The target is phage FluMu protein gp41, from Burkholderiales.

Target sequence: MPNFVGKFKKGMKIGKEVHMDYELREMTTEDMLEAEVEAPLSTPMNYKAAVAARQLVRVGSYEGPFTTGMVRKLHPVDFNELTMVGLDEVAKLGEDSSPSVETD

Starting antibody Fv, with VH and VL each numbered sequentially: VH: QVQLQQSGPRLVRPSQTLSLTCAISGDSISSSVIELSWIRQSPSRGLEWLGRTVSDPDVPNKYAVSVESRITVNPDTSRNQFTLQLNSVTPEDTALYYCARIDHDLDTGRLNFYWGQGTLVTVSS VL: QSALTQPASVSGSPGQSITISCTGTSSDFGNSRRWHWYQQHPDKAPKVLLYEVSKRASGVSSRFSGSKSGNTASLTISGLQAEDQADYHCQSTDRDGRAVFGGGTKLTVL

Predicted structure:
């Protein structure tokens, strides 16, 4: 799948500028497992930060490396949106692999 | 000033493990993300990037595809150094090995580059 | 073989301008701005000249400039001087975040 390109609302400061554009690659199982070693699932916000840091390809002109610390410093609005994009991508892959129609 | 000083053997026998150490001295920039790399140079292949660790332990290592089954790059923050291990060497691993460091200054957006002096490693019987 | 192609050699006379190209073999290099240029004199470690396409490292003369079009980066040296005789290496980053060097270019100043 192509990378997701999005915009922060408050942005990430790198250098003298605050950058609004970001790019995420598709989450991999390795990202999930490495993030779990760094931050266990019992701390789900920390886990989400660790996964997002691994998925970041670019913020503005900065192309990495990205650390979990950089994600932890995002404004909460941007943090929630960034980590939601990653979760949505995993949900799409699971949905595509095992499509089902549920009836109440 | 950041300086990189390399150490390690200059002769390694085939099938053994090549181990090199890069010692770091000087102060780092407080807001930096630091990449620590090994690069080798030979007349037949020129400069060849082998792999990289980041000083922040939450960033995974990356390795060149050509060596990824045999290579490990380990940081040692307690000794302010990092190491290369390259397993199962052959004469084709004979090269001048460099350690290198890139500081990403997150406050200014600038990069600072540092190279070790180089270590010529010969792999032969 | 390297995924980045440079000419094996270039030459020029003092005072002239020369350009060294570096071309990636796949479109993955075209979107990255992680293109670096290194100068290497005999028996010395490489020294960065330009990083991120066109940014000059500290202490590097403004005679060195860089540009990029698609997956081809260019290093231009204006006002060529005898001390510019050296090997020049380009580096880029593939889509998986692995660094890749070009084969190097030997510049001869005649």
């Amino acid at each position: 799948m192509p990378n997701f390109v999005g915009k922060f609302k408050k942005g990430m400061k790198i250098g003298k500028e605050v950058h609004m554009d970001y790019e995420l690659r598709e989450m991999t199982t390795e990202d999930m497992l490495e993030a779990e070693v760094e931050a266990p699932l019992s701390t789900p916000m920390n886990y989400k930060a660790a996964v997002a840091a691994r998925q970041l390809v670019r913020v503005g002109s900065y192309e990495g490396p990205f650390t979990t610390g950089m994600v932890r410093k995002l404004h909460p609005v941007d943090f929630n949106e960034l980590t939601m994009v990653g979760l949505d991508e995993v949900a799409k892959l699971g949905e595509d692999s095992s499509p089902s129609v549920e009836t109440d | 000033q950041v300086q990189l000083q390399q150490s390690g053997p200059r002769l390694v026998r085939p099938s053994q493990t090549l181990s090199l150490t890069c010692a770091i001295s000087g102060d780092s920039i407080s807001s930096s993300v630091i990449e620590l790399s090994w690069i080798r140079q030979s007349p037949s292949r020129g400069l060849e990037w082998l792999g990289r660790t980041v000083s922040d332990p939450d960033v995974p290592n990356k390795y060149a595809v050509s060596v990824e089954s045999r290579i490990t790059v380990n940081p040692d923050t307690s000794r302010n150094q990092f190491t290369l291990q390259l397993n199962s060497v052959t004469p084709e691993d004979t090269a001048l090995y460099y350690c290198a460091r890139i500081d990403h200054d997150l406050d200014t957006g600038r990069l600072n580059f540092y190279w070790g002096q180089g270590t010529l490693v010969t792999v032969s019987s | 073989q390297s995924a980045l192609t440079q000419p094996a050699s270039v030459s020029g006379s003092p005072g002239q301008s020369i350009t060294i190209s570096c071309t990636g073999t796949s479109s993955d290099f075209g979107n990255s701005r992680r293109w670096h240029w290194y100068q290497q004199h005999p028996d010395k470690a490489p020294k960065v000249l330009l990083y991120e396409v066109s940014k000059r490292a500290s202490g590097v003369s403004s005679r060195f400039s860089g540009s990029k079009s698609g997956n081809t980066a260019s290093l231009t040296i204006s006002g060529l001087q005898a001390e510019d005789q050296a090997d020049y290496h380009c580096q880029s980053t593939d889509r998986d975040g692995r660094a890749v060097f070009g084969g190097g270019t030997k510049l001869t100043v005649l």

Every structure and every judgment about binding here comes from computation, with no experimental measurement behind it.

## Trial 1: VH L106R

VH L106, in CDR-H3, rests its side chain against target Y62 and M70 while its backbone hydrogen-bonds to that of target G15. Replacing it with arginine is predicted to impair binding severely. The modelled complex loses its well-defined arrangement, so there are no new contacts to read. An aromatic ring and a methionine make a greasy patch that suits leucine, and a long, charged side chain probably cannot settle there. The leucine stays.

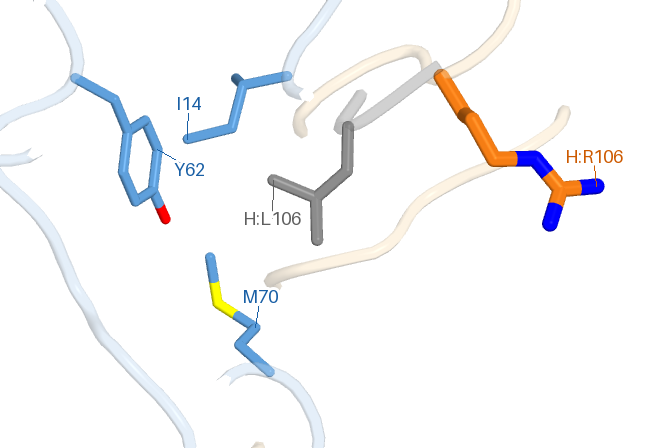
VH L106R, overlaid on the earlier design's pose, with the old side chain in gray, the new one in orange and target I14, Y62 and M70 in blue. Dashes in these pictures mark polar contacts in a single prediction; the text counts only contacts that most of the models share.

## Trial 2: VH D58L

In CDR-H2, VH D58 lies against target E38, bringing two negative charges together, and its backbone hydrogen-bonds to target R54. With leucine here, the design is predicted to bind better. VH L58 keeps both contacts, so the gain most likely comes from removing the repulsion between the carboxylates. The substitution is carried forward, and this variant becomes the best design so far.

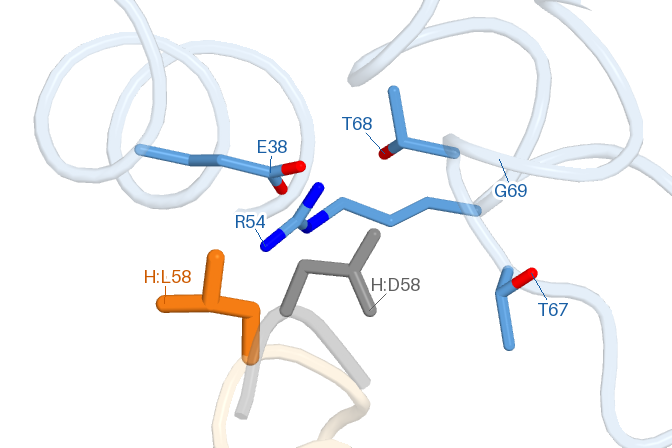
VH D58L with target E38, R54, T67, T68 and G69.

## Trial 3: VH D105Y

Tyrosine replaces VH D105, a CDR-H3 residue that makes no consistent contact with the target. The substitution is expected to hurt binding and is dropped. The tyrosine finds no lasting partner either, but contacts shift elsewhere: VH V33 leaves target T67, VH P60 meets target R54, and VL R34 gains a hydrogen bond to the backbone of target G64. The effect may be indirect, through the shape of the loop, though these contacts do not explain the loss.

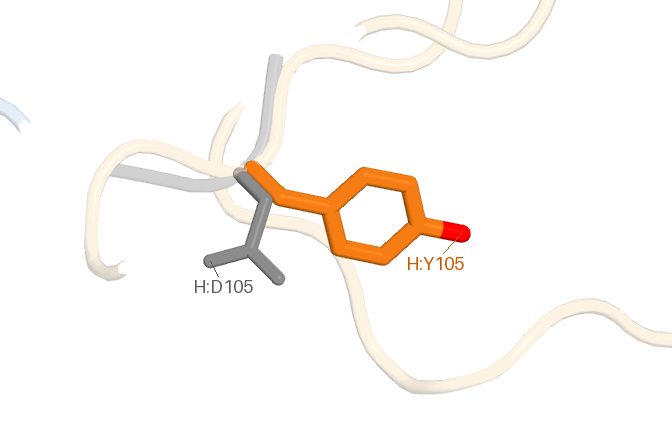
VH D105Y, with no target residue near enough to be drawn.

## Trial 4: VH H104I

The ring of VH H104, also in CDR-H3, sits against target Y62 and P65. Isoleucine in its place is predicted to be very harmful to binding, and the Fv can no longer be placed reliably on the target. Flat rings pack well against tyrosine and proline, and a branched aliphatic side chain probably cannot reproduce that fit, despite being more hydrophobic. Histidine is retained.

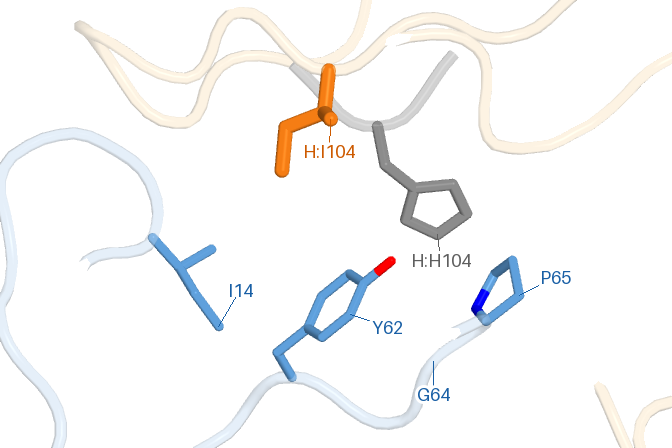
VH H104I beside target I14, Y62, G64 and P65.

## Trial 5: VH R52S

VH R52, in CDR-H2, only grazes target P65, and here it is shortened to serine. The variant is predicted to bind far worse than the best design so far and is set aside. No dependable binding mode emerges. So light a contact hardly accounts for so large a loss, and the arginine may instead be supporting the antibody's own binding surface.

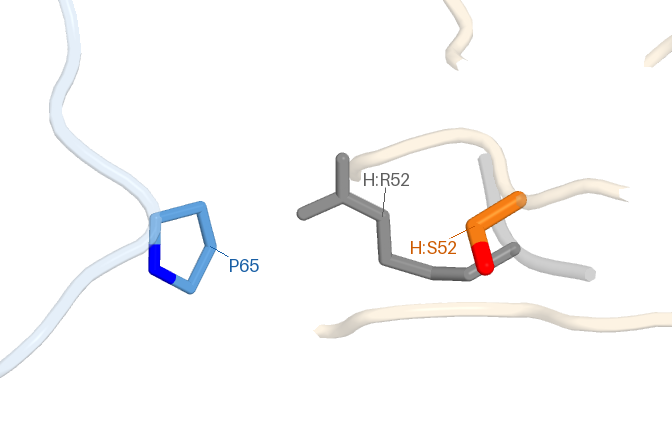
VH R52S next to target P65.

## Trial 6: VH E35F

Phenylalanine takes the place of VH E35, a CDR-H1 residue in contact with target P65. This is expected to hurt binding badly, and the geometry of the complex becomes uncertain. An aromatic ring is often a good partner for proline, but it needs room. The ring may crowd this site, or the glutamate may make polar interactions within the Fv that phenylalanine cannot. The glutamate stays.

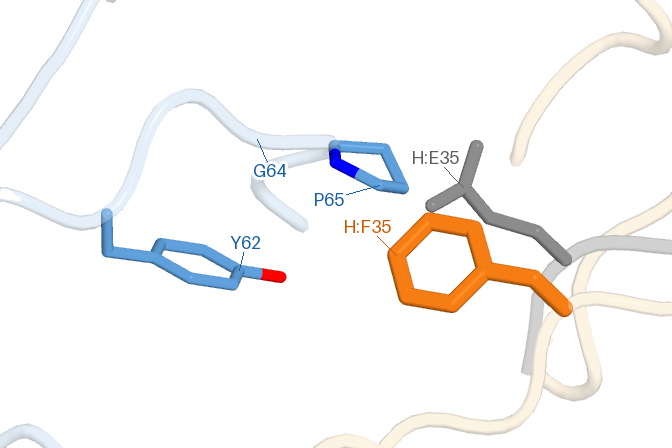
VH E35F with target Y62, G64 and P65.

## Trial 7: VH R52V

This trial exchanges VH R52, with its glancing contact to target P65, for valine. The substitution is predicted to impair binding greatly, leaving no trustworthy model of the interface. A small polar residue and a small hydrophobic one have now fared alike, which suggests that the position needs the length or the charge of arginine. It remains unchanged.

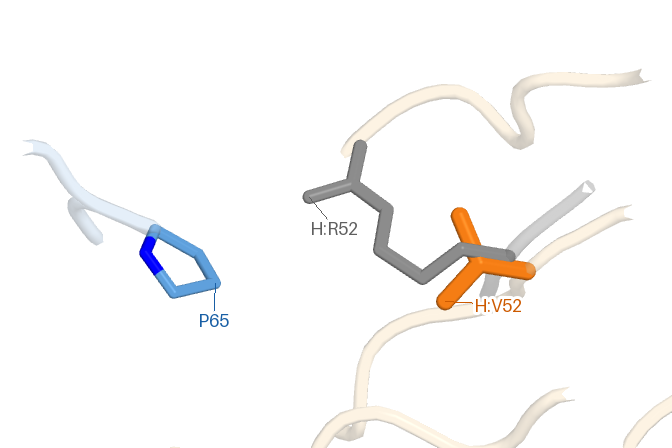
VH R52V alongside target P65.

## Trial 8: VH G109Y

VH G109, in CDR-H3, just brushes target G15. With tyrosine there, the design is predicted to bind much worse, and it finds no settled position on the target. Glycine allows close approaches and backbone angles that other residues disfavor, so a bulky ring could either collide with the target's loop or distort CDR-H3. Glycine is kept.

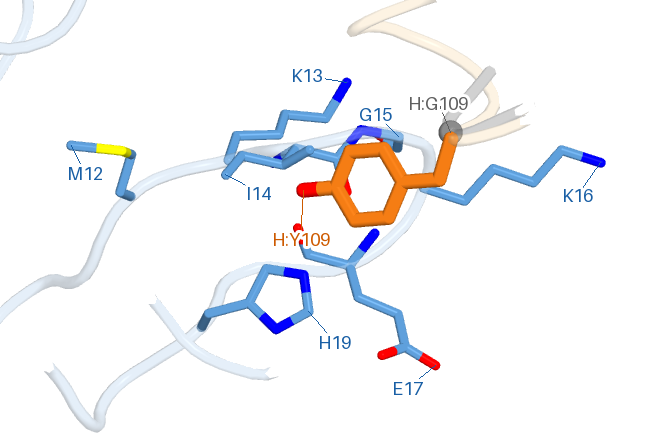
VH G109Y, overlaid on the earlier design's pose, with target M12 through E17 and H19.

## Trial 9: VL R34F

In CDR-L1, VL R34 lies along target E63 and hydrogen-bonds to its backbone in the best design so far. Changing it to phenylalanine is predicted to be highly harmful to binding, and the resulting complex is too uncertain to inspect. The phenyl ring cannot donate a hydrogen bond and offers no positive charge beside the target's glutamate. Either loss could matter, and the arginine stays.

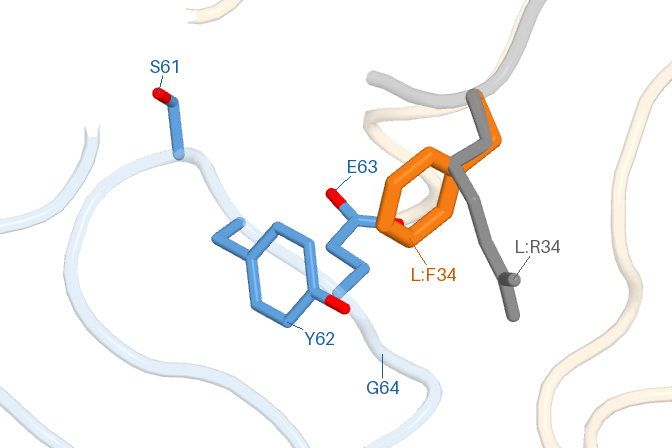
VL R34F, overlaid on the earlier design's pose, with target S61, Y62, E63 and G64.

## Trial 10: VH V59L

VH V59, in CDR-H2, touches target T67, and leucine enlarges it by a single carbon. The variant is predicted to bind worse. The complex still holds together in the model, but VH L59 now leans on target R54 in place of T67. The compact valine seems to fit the threonine better, with the new contact making poor compensation, so valine is retained.

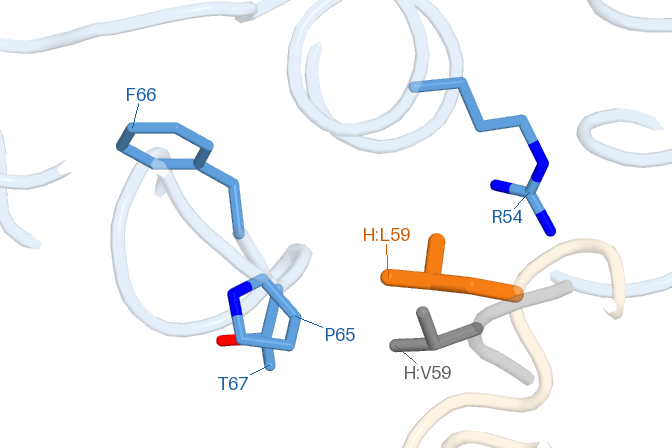
VH V59L among target R54, P65, F66 and T67.

## Trial 11: VH I102K and VH L106D

Two hydrophobic CDR-H3 residues become charged. VH I102, which has no persistent target contact, changes to lysine, and VH L106, the partner of target Y62, M70 and G15, changes to aspartate. Together they are expected to hurt binding severely, and neither is kept. The model offers no credible interface. As with arginine at VH 106, a charge against the nonpolar patch is a plausible cause, although the lysine could also be disturbing the loop.

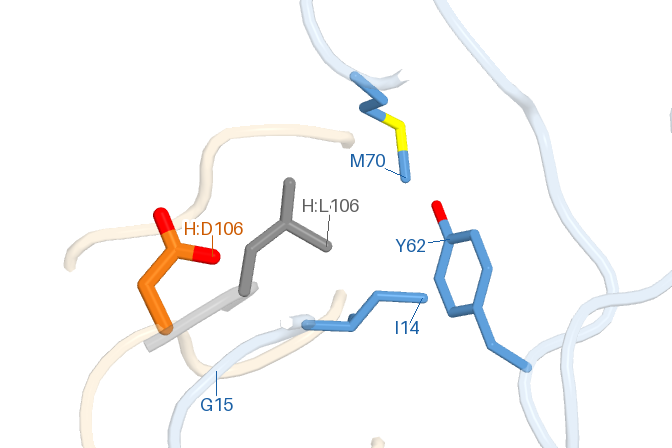
VH L106D with target I14, G15, Y62 and M70.

## Trial 12: VH E35R and VH D107K

Both substitutions turn a negative charge positive. VH E35 contacts target P65, while VH D107, in CDR-H3, lies at the very edge of target G15 and K16. The pair is predicted to impair binding drastically and is discarded. With the Fv's placement unresolved, the blame cannot be divided. Arginine may be too long for the space beside target P65, and lysine may be repelled by target K16.

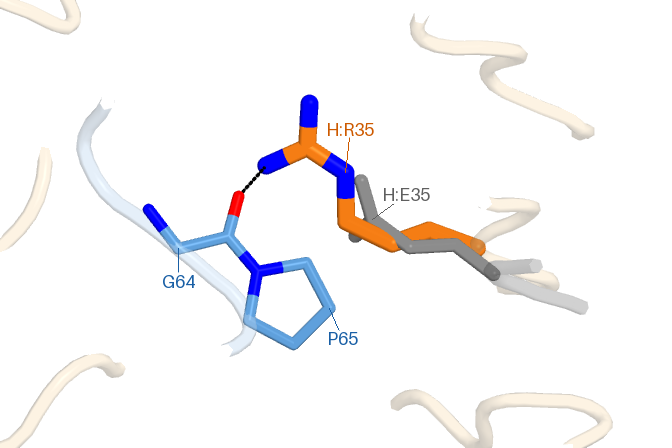
VH E35R near target G64 and P65.

## Trial 13: VH E35Q and VL R34H

VH E35, against target P65, becomes glutamine, and VL R34, which contacts target E63 and bonds to its backbone, becomes histidine. This variant is predicted to bind far worse, with no clear docking arrangement. Glutamine preserves the shape of glutamate but removes its charge, while histidine is shorter than arginine and mostly neutral. Either change could be responsible, so the trial does not establish that VH 35 must be charged. Both original residues stay.

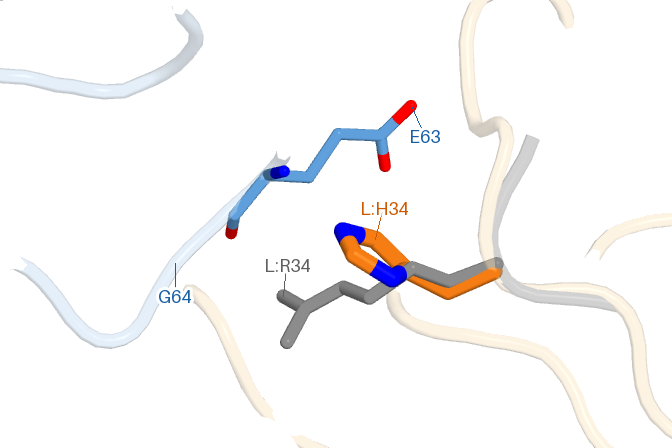
VL R34H, overlaid on the earlier design's pose, with target E63 and G64.

## Trial 14: VH E35W and VL R33S

Tryptophan replaces VH E35 beside target P65, and serine replaces VL R33, a CDR-L1 residue whose backbone hydrogen-bonds to target E63. The combination is predicted to be very harmful to binding and is not carried forward. No reliable contacts can be read from it. Given the result with phenylalanine alone, the still larger tryptophan is the natural suspect, but the serine's share is unknown.

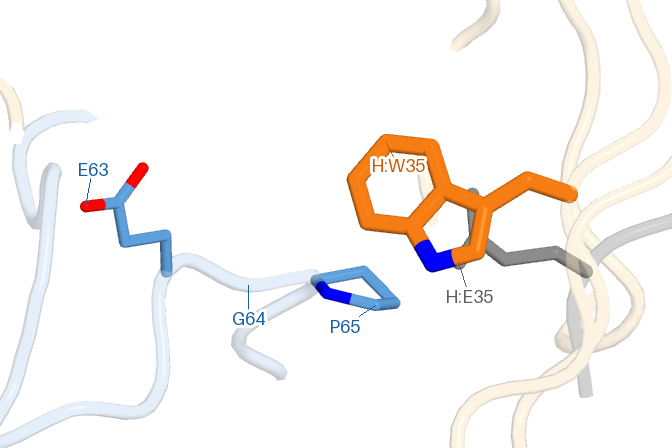
VH E35W with target E63, G64 and P65.

## Trial 15: VH V59L and VL R33L

Leucine goes in for both VH V59, which touches target T67, and VL R33, with its backbone bond to target E63. The double substitution is expected to hurt binding greatly, and it yields no convincing complex. VH V59L alone carries a smaller penalty, so VL R33L appears to add to the damage, at least in this pairing. A greasy side chain may be poorly suited to the polar surroundings of target E63. Neither is adopted.

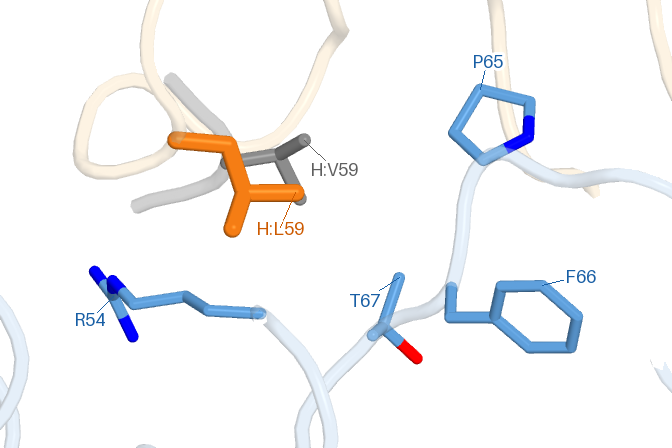
VH V59L with target R54, P65, F66 and T67.

## Trial 16: VL R33N and VL G97K

VL R33, bonded through its backbone to target E63, becomes asparagine, and VL G97, a CDR-L3 residue with no regular target contact, becomes lysine. The pair is predicted to improve binding. VL N33 preserves the backbone bond, while VL K97 reaches across to lie against target V57 and hydrogen-bond to the backbones of target V57 and E63.

Lysine's long stem and terminal amine are well suited to reaching exposed carbonyls. Those added contacts offer a plausible explanation, but neither substitution is tested alone, so the credit belongs to the pair. Both enter the best design so far.

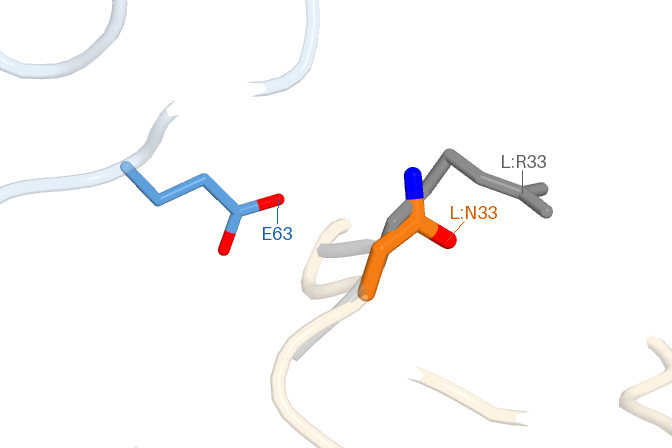
VL R33N beside target E63.

## Trial 17: VH L58N

VH L58 rests against target E38 and hydrogen-bonds through its backbone to target R54. Asparagine in its place is predicted to be helpful for binding. VH N58 makes the same contacts, so they do not explain the gain by themselves. A neutral amide probably avoids the repulsion that aspartate suffers while suiting these charged neighbors better than leucine does. The substitution is kept.

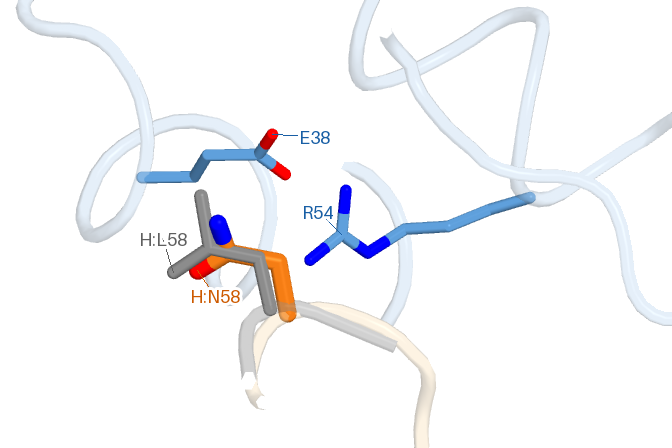
VH L58N with target E38 and R54.

## What the target wants

The best design overall is the one from trial 17. It differs from the start by VH D58N, VL R33N and VL G97K, and it is predicted to bind far better, with a confidently modelled interface.

Final sequence: VH: QVQLQQSGPRLVRPSQTLSLTCAISGDSISSSVIELSWIRQSPSRGLEWLGRTVSDPNVPNKYAVSVESRITVNPDTSRNQFTLQLNSVTPEDTALYYCARIDHDLDTGRLNFYWGQGTLVTVSS VL: QSALTQPASVSGSPGQSITISCTGTSSDFGNSNRWHWYQQHPDKAPKVLLYEVSKRASGVSSRFSGSKSGNTASLTISGLQAEDQADYHCQSTDRDKRAVFGGGTKLTVL

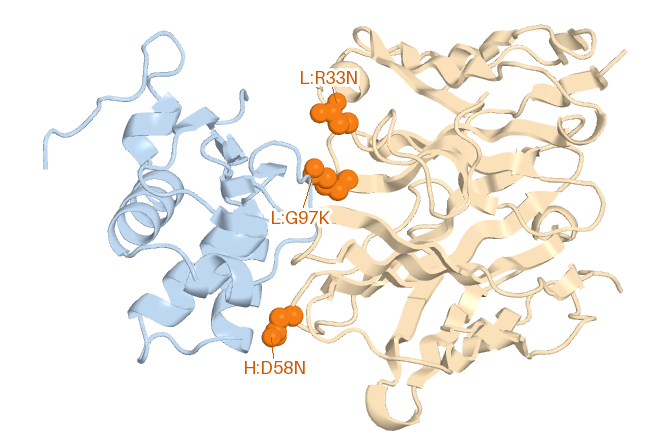
The whole final complex, with the target in pale blue, the binder in pale orange and the side chains that differ from the start as orange spheres.

The predictions favor a close fit around target Y62, P65, T67 and M70. They prefer a hydrophobic leucine at VH 106, its backbone paired with target G15, and a histidine ring at VH 104. VH V33, E35 and V54 surround target P65, while VH V33, D56 and V59 meet target T67, with compact valine preferred to leucine at VH 59.

Around that core, the predictions favor polar side chains and hydrogen bonds involving backbone atoms. Opposite target E38, VH 58 does best as neutral asparagine, followed by leucine and then aspartate. Target E63 is held by VL S32, N33, R34 and K97, with arginine preferred at VL 34 and the asparagine and lysine favored as a pair.

For predicted binding, the things to avoid are a negative charge facing target E38, a charge at VH 106, and a bulky aromatic at VH 35, VH 109 or VL 34. VH R52 and D105 are also best left alone, since they appear to matter despite making little or no contact with the target.